The starting design is a 94-residue helical minibinder directed at a glyoxalase/fosfomycin resistance/dioxygenase domain-containing protein. All structures and outcomes described here come from computation, and none has been measured in the laboratory.

Target sequence: MQLNHYLNFQGQAEQAFNFYKSVFGGEFGMLSRYGDMPAPEGVTLSEADKNLVLHVSLPINEYTVLMASDTNDQFCAPNSVFTQGNNHYISINLEKDEQEKAKQLFDALSVNGQIEMPLEKTFWGALYGAFTDQFGIKWMVNCQLDT

Starting design: SAEFERELLSVVGRAILVRAAYRAVEARADDDDDDGEDGEEVRERARALRRSARQLLREFRELHRRDPKGVQRLLESIPGAFAFIKFIYDLAAQ

Folding the sequences together gives this model.
Amino acid sequence: MQLNHYLNFQGQAEQAFNFYKSVFGGEFGMLSRYGDMPAPEGVTLSEADKNLVLHVSLPINEYTVLMASDTNDQFCAPNSVFTQGNNHYISINLEKDEQEKAKQLFDALSVNGQIEMPLEKTFWGALYGAFTDQFGIKWMVNCQLDT
Amino acid sequence: SAEFERELLSVVGRAILVRAAYRAVEARADDDDDDGEDGEEVRERARALRRSARQLLREFRELHRRDPKGVQRLLESIPGAFAFIKFIYDLAAQ
């Protein structure tokens, strides 16, 4: 069994995923906007709506893919309402030989965000920190330390 | 394939757009005082959207025939995608 993250934004999905790509590296698996397709008969798209992301994917590694859509009142899934929450974190867990990567990821992802707990050694022997990024996504970075 | 996934995403995206437009048409029809030109414009737009739904359903059926498991995998990975396709099916039948 594998869990994946599917994020929702209110128009910033492409900007956010360009940022995540600059931090994690790699290439988008998909990036599709409503303006990338011909408007159906009977539909008028505003320029703003054309730039909304239908679907974007960023593979992080062999087992983890980040995905997102833009949503609004018109384009949301049935029975769905966007609400920005504070009750969910994405945890980045790193091995003991990846301490420099943990620092790099923490510093890069937290740019223009809000650090909730600075990246520091904990009493249980890990390098740990938490923050909200500039797009409102909440992250933890956890790296085991050598004995 | 990448081309297959782009074609299917296009169908899903256009289905979302048709649904959004049709819901707007329904809201105006409910407030319609039947003053002729405005009422006929609303009905013509509804007919255009039903034509779009029938075209999208034909495209979807062809993609499904080509790779039914590929359709299932993509629709399962996008929240609400099945509901948008169901909407197109229902609208096309009107």
């Amino acid at each position: 069994m594998q869990l994946n993250h599917y994020l929702n934004f209110q128009g910033q999905a492409e900007q956010a995923f360009n940022f995540y790509k600059s931090v994690f590296g790699g290439e988008f698996g998909m990036l599709s906007r409503y303006g990338d397709m011909p408007a159906p008969e009977g539909v008028t798209l505003s320029e703003a709506d054309k730039n909304l992301v239908l679907h974007v994917s960023l593979p992080i590694n062999e087992y983890t893919v980040l995905m997102a859509s833009d949503t609004n009142d018109q384009f949301c899934a049935p029975n769905s309402v966007f609400t920005q929450g504070n009750n969910h974190y994405i945890s980045i867990n790193l091995e003991k030989d990846e301490q420099e990567k943990a620092k790099q990821l923490f510093d890069a992802l937290s740019v223009n965000g809000q650090i909730e707990m600075p990246l520091e050694k904990t009493f249980w022997g890990a390098l740990y920190g938490a923050f909200t990024d500039q797009f409102g996504i909440k992250w933890m970075v956890n790296c085991q330390l050598d004995t | 394939s990448a081309e297959f996934e782009r074609e299917l995403l296009s169908v899903v995206g256009r289905a979302i757009l048709v649904r959004a437009a049709y819901r707007a048409v329904e809201a105006r029809a409910d407030d319609d005082d039947d003053d002729g030109e405005d009422g006929e414009e609303v009905r013509e737009r509804a007919r255009a959207l039903r034509r779009s739904a029938r075209q999208l359903l034909r495209e979807f059926r062809e993609l499904h025939r080509r790779d039914p498991k590929g359709v299932q995998r993509l629709l399962e990975s996008i929240p609400g995608a099945f509901a948008f396709i169901k909407f197109i099916y229902d609208l096309a039948a009107q």

The binder's first helix lies across the target, with Leu17 among target Tyr34, Pro40, Val43, Leu45 and Phe75. Its second helix follows the target loop at Glu41 and Gly42. Binder Ile78 and Pro79 meet target strand residues His55 and Tyr6, and the fourth helix rests against target Ala77 and Pro78. Each step mutates the parent, the best binder so far.

## Step 1

Leu9Phe, Arg14Trp, Ile16Thr and Ser52Gly together are predicted to impair binding severely. Trp14 reaches more of the target loop, and Phe9 trades target Leu54 for His55. However, the polar Thr16 leaves target Tyr34 and Phe75, Gly52 loses the hydrogen bond to the target Glu41 backbone, and the binder shifts position.

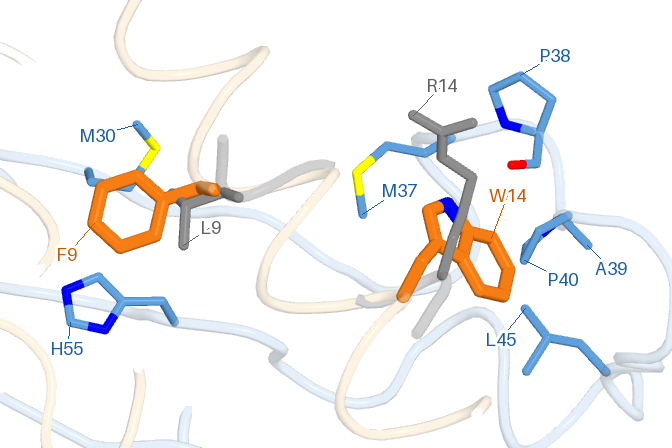
Arg14Trp and Leu9Phe near target Met30, Met37, Pro40 and His55, with old side chains gray, new ones orange and target residues blue. Throughout, dashed lines are the polar contacts of just the one model drawn; the description keeps to bonds found in a majority of the models.

## Step 2

With Glu5Leu, Gly13Phe and Ala20Asn, predicted binding is sharply reduced, and the binder cannot be placed reliably. In the parent, Gly13 skims target Tyr34, Met37 and Leu54, while Ala20 sits against target Gln74 and Phe75. Larger side chains may not fit there.

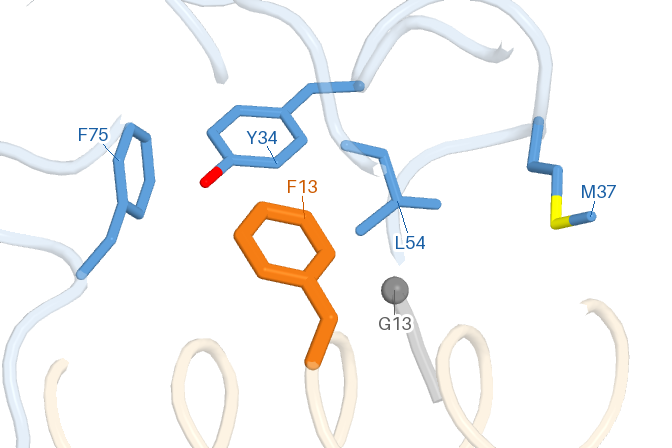
Gly13Phe with target Tyr34, Met37, Leu54 and Phe75.

## Step 3

Ile16Phe, Ile78Thr and Phe84Val make the modelled interaction weaker. Phe16 keeps target Tyr34 but exchanges Phe75 for Leu54. The smaller Thr78 and Val84 give up target His55 and the Ala77–Pro78 pair, respectively, so lost nonpolar packing is a plausible cause.

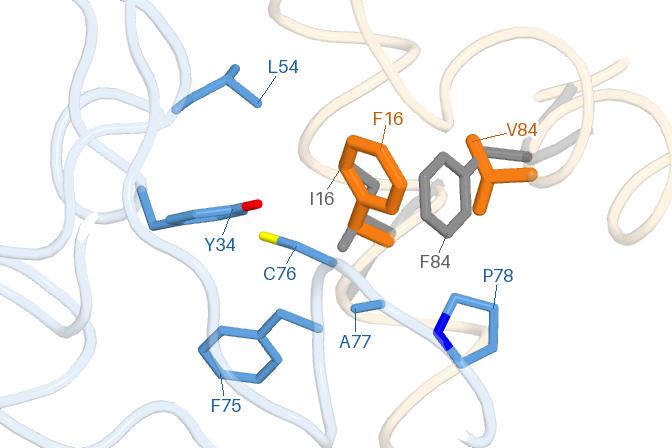
Ile16Phe and Phe84Val with target Tyr34, Leu54, Phe75, Ala77 and Pro78.

## Step 4

The combination of Arg14Glu, Ala48Pro, Leu49Arg and Ser52Arg is predicted to diminish binding greatly, and no dependable binding mode emerges. All four positions faced the target loop from Met37 to Gly42. Proline may distort the second helix, and Arg52 removes the hydroxyl suited to bonding with the target Glu41 backbone.

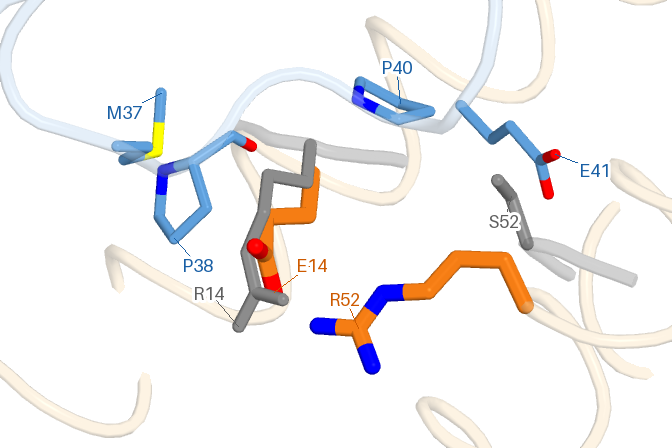
Arg14Glu and Ser52Arg with target Met37, Pro38, Pro40 and Glu41.

## Step 5

Ile16Val, Arg19His and Ser77Met are predicted to boost binding, and this design becomes the parent. Val16 retains target Tyr34 and Phe75, and His19 settles against target Pro78, which arginine only grazed. Ser77 made little contact, whereas the long, flexible Met77 reaches target Met30, His55 and Met67. The added packing probably helps, although no single mutation can be credited.

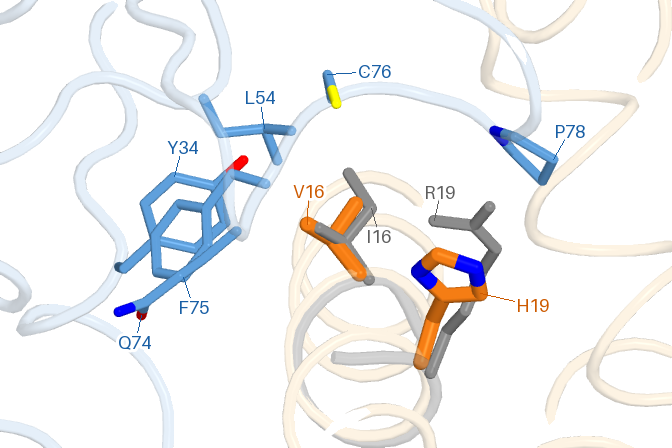
Ile16Val and Arg19His with target Tyr34, Phe75 and Pro78.

## Step 6

After Arg6Met, Asp30Ala and Arg45Gln, predicted binding is essentially unchanged, and the parent is kept. Binder positions 6 and 30 have no persistent target contact before or after. Gln45 forms a hydrogen bond to the backbone of target Gly42, which the parent's arginine only brushes, without evident net benefit.

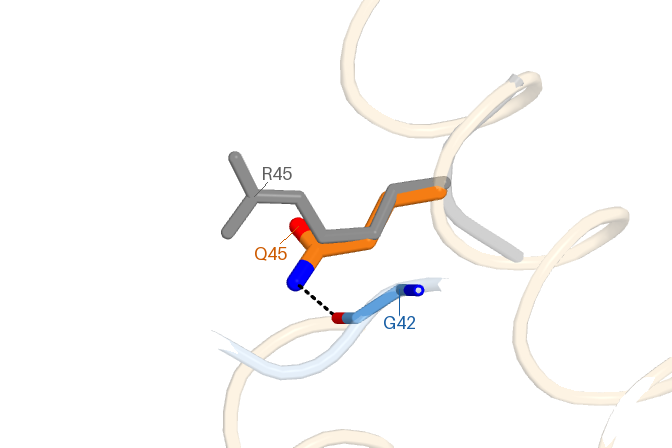
Arg45Gln with target Gly42.

## Step 7

With Val16Phe, Arg51His and Met77Trp, the modelled interaction gets much weaker. Phe16 again abandons target Phe75 for Leu54, and His51 loses the salt bridge to target Glu41. Trp77 only skims the Met30, His55 and Met67 patch of the target, suggesting that a rigid ring fits it less well than methionine.

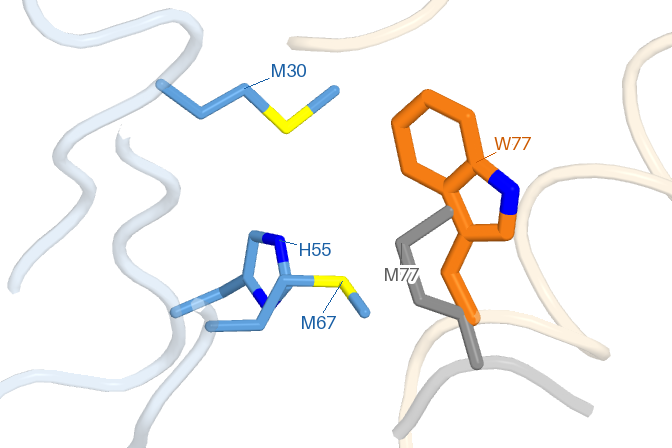
Met77Trp with target Met30, His55 and Met67.

## Step 8

Val12Glu, Leu17Lys and Pro79Asp are predicted to impair binding greatly, leaving the binder's placement uncertain. They put charges beside target Leu54, in the hydrophobic cluster around binder position 17, and next to target Tyr6. Shielding these charges from water is likely to be costly.

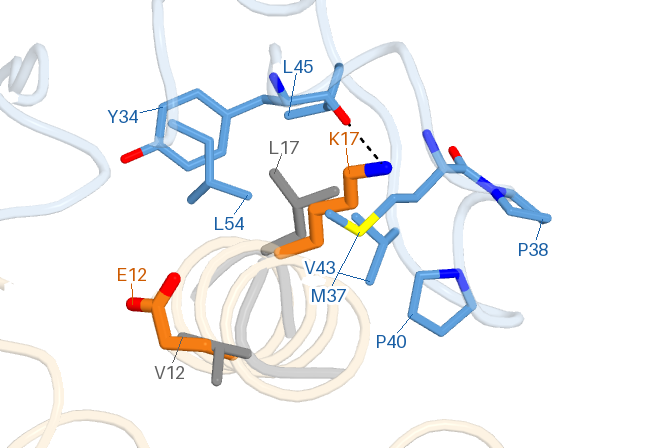
Leu17Lys and Val12Glu with target Tyr34, Pro40, Val43, Leu45 and Leu54.

## Step 9

Predicted binding is also heavily reduced by Arg14Trp, Leu17His, Ser52Ala and Ile78Thr, with no reliable model of the complex. The set makes the nonpolar contact residues at binder positions 17 and 78 more polar and removes the Ser52 hydroxyl. Any of these changes, or the bulk of Trp14, could contribute.

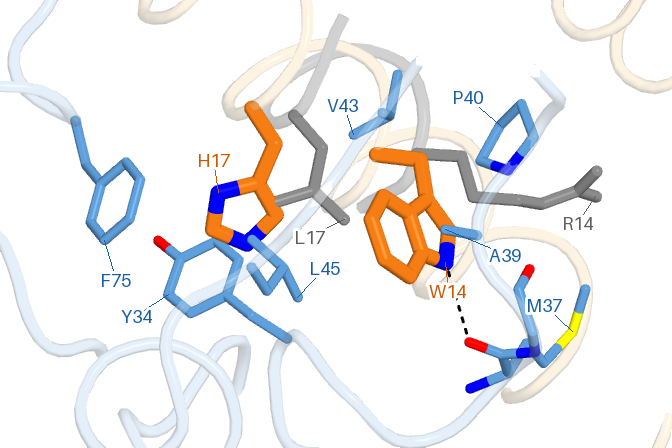
Arg14Trp and Leu17His with target Tyr34, Met37, Pro40, Val43 and Phe75.

## Step 10

With Ala2Arg, Arg45Gln, Leu57Met and Pro68Ala, predicted binding is improved, and all four are carried forward. Only Gln45 contacts the target consistently, lying against Gly42 and hydrogen bonding to its backbone. That bond also appeared in step 6 without a gain, so the contacts do not fully explain this result. Replacing proline in the third helix may steady the binder's fold.

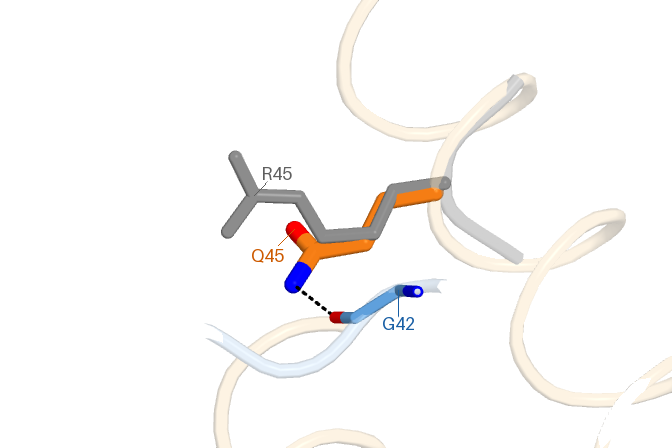
Arg45Gln beside target Gly42.

## Step 11

Arg14Pro, Arg23Val, Ala48Gly and Leu49Ile are predicted to diminish binding. Pro14 loses target Pro38, Val23 cannot keep the parent's hydrogen bond to the target Asp73 backbone, and Gly48 makes only slight contact with target Glu41. Ile49 still meets target Gly42. Proline and glycine may also destabilize their helices.

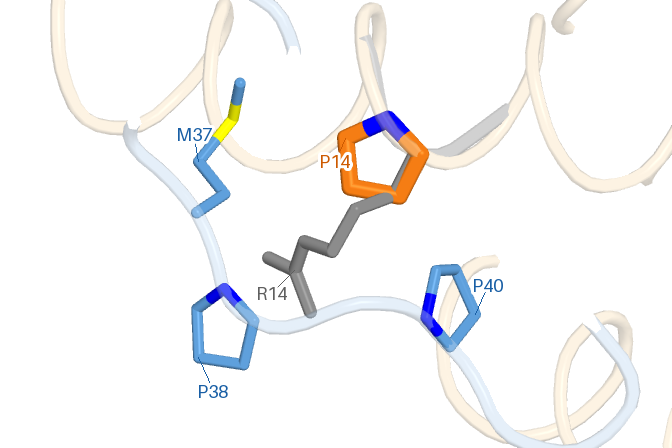
Arg14Pro with target Met37, Pro38 and Pro40.

## Step 12

Arg23Ala, Ala48Arg, Ser52Ala and Ile78Phe leave the modelled interaction far weaker. Arg48 adds contact with target Gly42, but the hydrogen bonds to the backbones of target Asp73 and Glu41 disappear. Phe78 contacts target Tyr6 in place of His55, and neighboring binder Met77 loses target Met30 and His55, perhaps displaced by the ring.

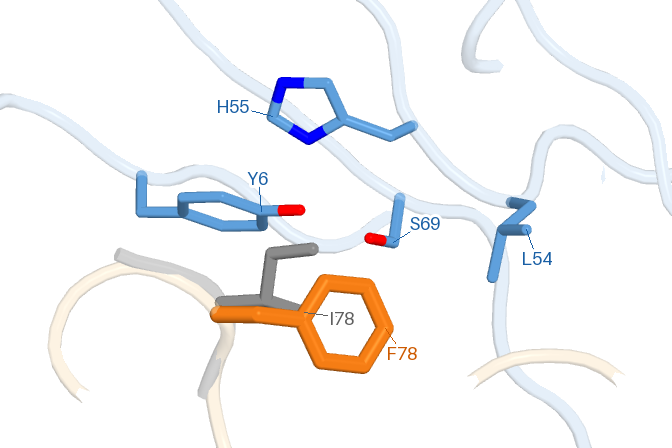
Ile78Phe with target Tyr6, Leu54 and His55.

## Step 13

Predicted binding is reduced with Arg23Leu, Ala48Val and Leu49Val. Leu23 forfeits the bond to target Asp73. Val48 keeps target Glu41, but the shorter Val49 no longer reaches target Gly42. Binder Gln45 also loses its hydrogen bond and Leu17 loses target Val43, suggesting a looser hold on this loop.

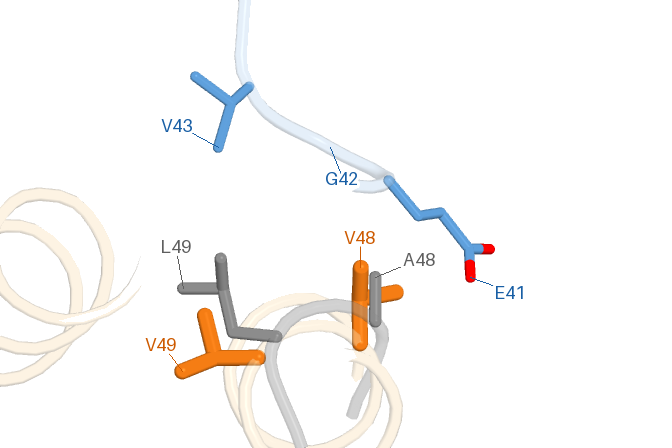
Ala48Val and Leu49Val with target Glu41, Gly42 and Val43.

## Step 14

Val12Ile, Asp35Gly and Phe82Arg are predicted to improve binding, and the design replaces the parent. Ile12, one carbon larger than valine, turns a glancing contact with target Leu54 into hydrophobic packing. Binder positions 35 and 82 remain off the interface. Ile12 is therefore the most direct explanation, though it is not tested alone.

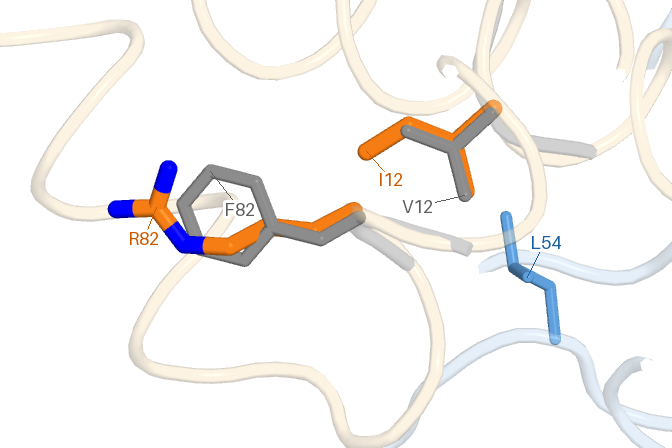
Val12Ile and Phe82Arg, shown with target Leu54.

## Step 15

The modelled interaction gets much weaker with Leu9Phe, Arg14Gln and Leu17His. Gln14 keeps target Pro40 but loses Met37 and Pro38. Phe9 moves onto target Met30 and His55, while binder Leu74 and Met77 lose that methionine. His17 has the same neighbors as leucine, but a polar ring probably suits their hydrophobic surface poorly.

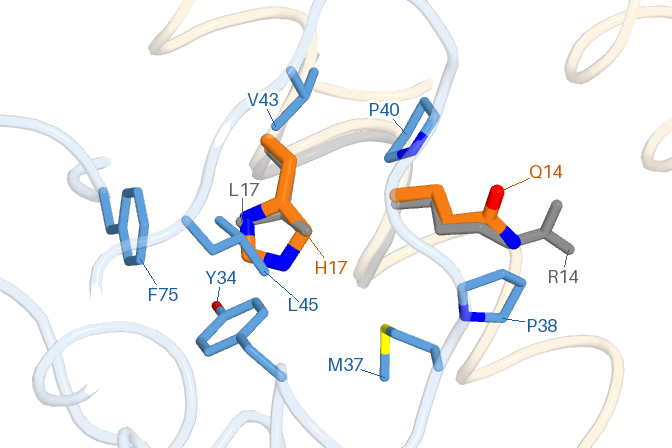
Leu17His and Arg14Gln with target Tyr34, Met37, Pro38, Pro40 and Phe75.

## Step 16

His19Tyr, Ala20Gly, Gln45Tyr and Ala48Glu are predicted to diminish binding sharply. Tyr45 preserves the bond to target Gly42, but Tyr19 loosens the contact with target Pro78, and Gly20 loses target Phe75 and most of its contact with Gln74. Glu48 places a negative charge near target Glu41, where repulsion is expected.

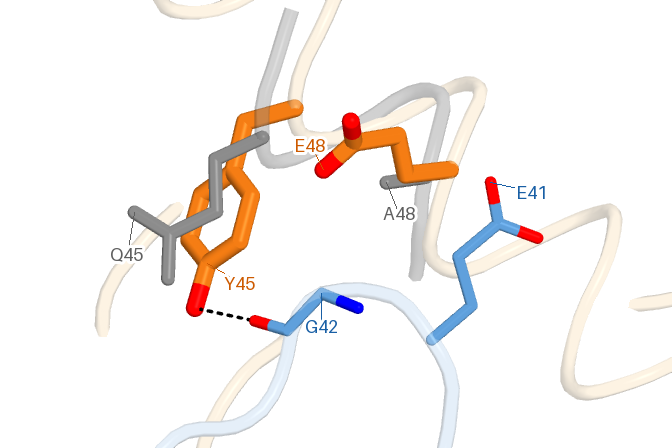
Ala48Glu and Gln45Tyr with target Glu41 and Gly42.

## Step 17

With Leu9Ile, Arg23Leu, Arg51Val and Pro79Tyr, predicted binding is greatly reduced. Tyr79 gains a backbone hydrogen bond to target Tyr6 and contacts with target Asn8 and Ala77. Those gains appear insufficient: Ile9 trades target Ser32 and Leu54 for Met30, and removing the arginines costs both the bond to target Asp73 and the salt bridge to target Glu41.

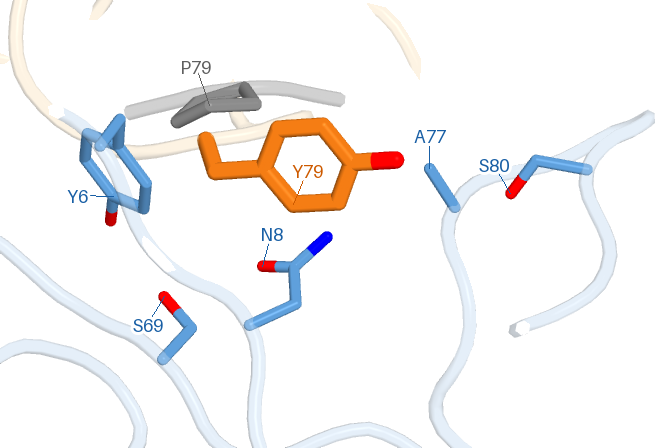
Pro79Tyr with target Tyr6, Asn8 and Ala77.

## The final design

The best design is that of step 14, which also carries the mutations from steps 5 and 10. Its predicted binding is greatly improved over the start, and its interface is modelled with confidence.

Final sequence: SREFERELLSVIGRAVLVHAAYRAVEARADDDDDGGEDGEEVREQARALRRSARQLMREFRELHRRDAKGVQRLLEMIPGARAFIKFIYDLAAQ

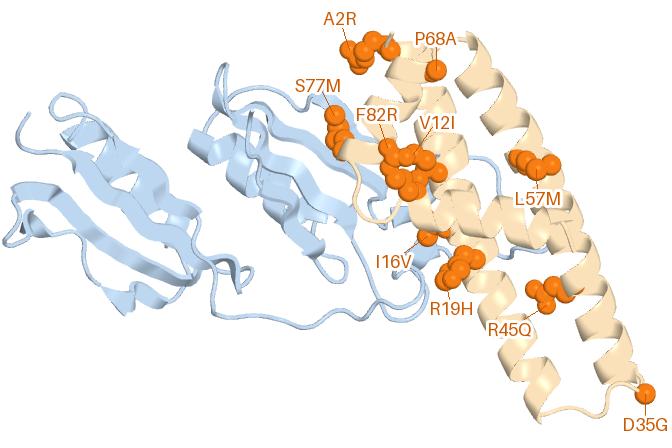
The whole final complex, with the target pale blue, the binder pale orange and side chains that differ from the start as orange spheres.

## What the target wants

The predictions favor a first helix with aliphatic side chains of moderate size: Leu17 in the cluster around target Tyr34 and Phe75, Val16 beside it, and Leu9 and Ile12 against target Leu54. Gly13 and Ala20 stay small, while Arg14 and His19 lie against target Pro40 and Pro78, respectively. Further along the binder, flexible Met77 covers target Met30, His55 and Met67, and Ile78, Pro79 and Phe84 extend the nonpolar contact.

The favored polar contacts are the salt bridge from binder Arg51 to target Glu41 and hydrogen bonds from binder Arg23, Gln45 and Ser52 to the backbones of target Asp73, Gly42 and Glu41. Binder Ala48 and Leu49 fit closely against the loop at Glu41 and Gly42.

Because mutations come in groups, the warnings are inferences. The predictions argue against polar or charged residues at binder position 17, aromatic rings at 9, 13, 16, 77 and 78, an acid near target Glu41, and new prolines or glycines in the contacting helices. They favor modest additions of packing that leave the existing polar contacts intact.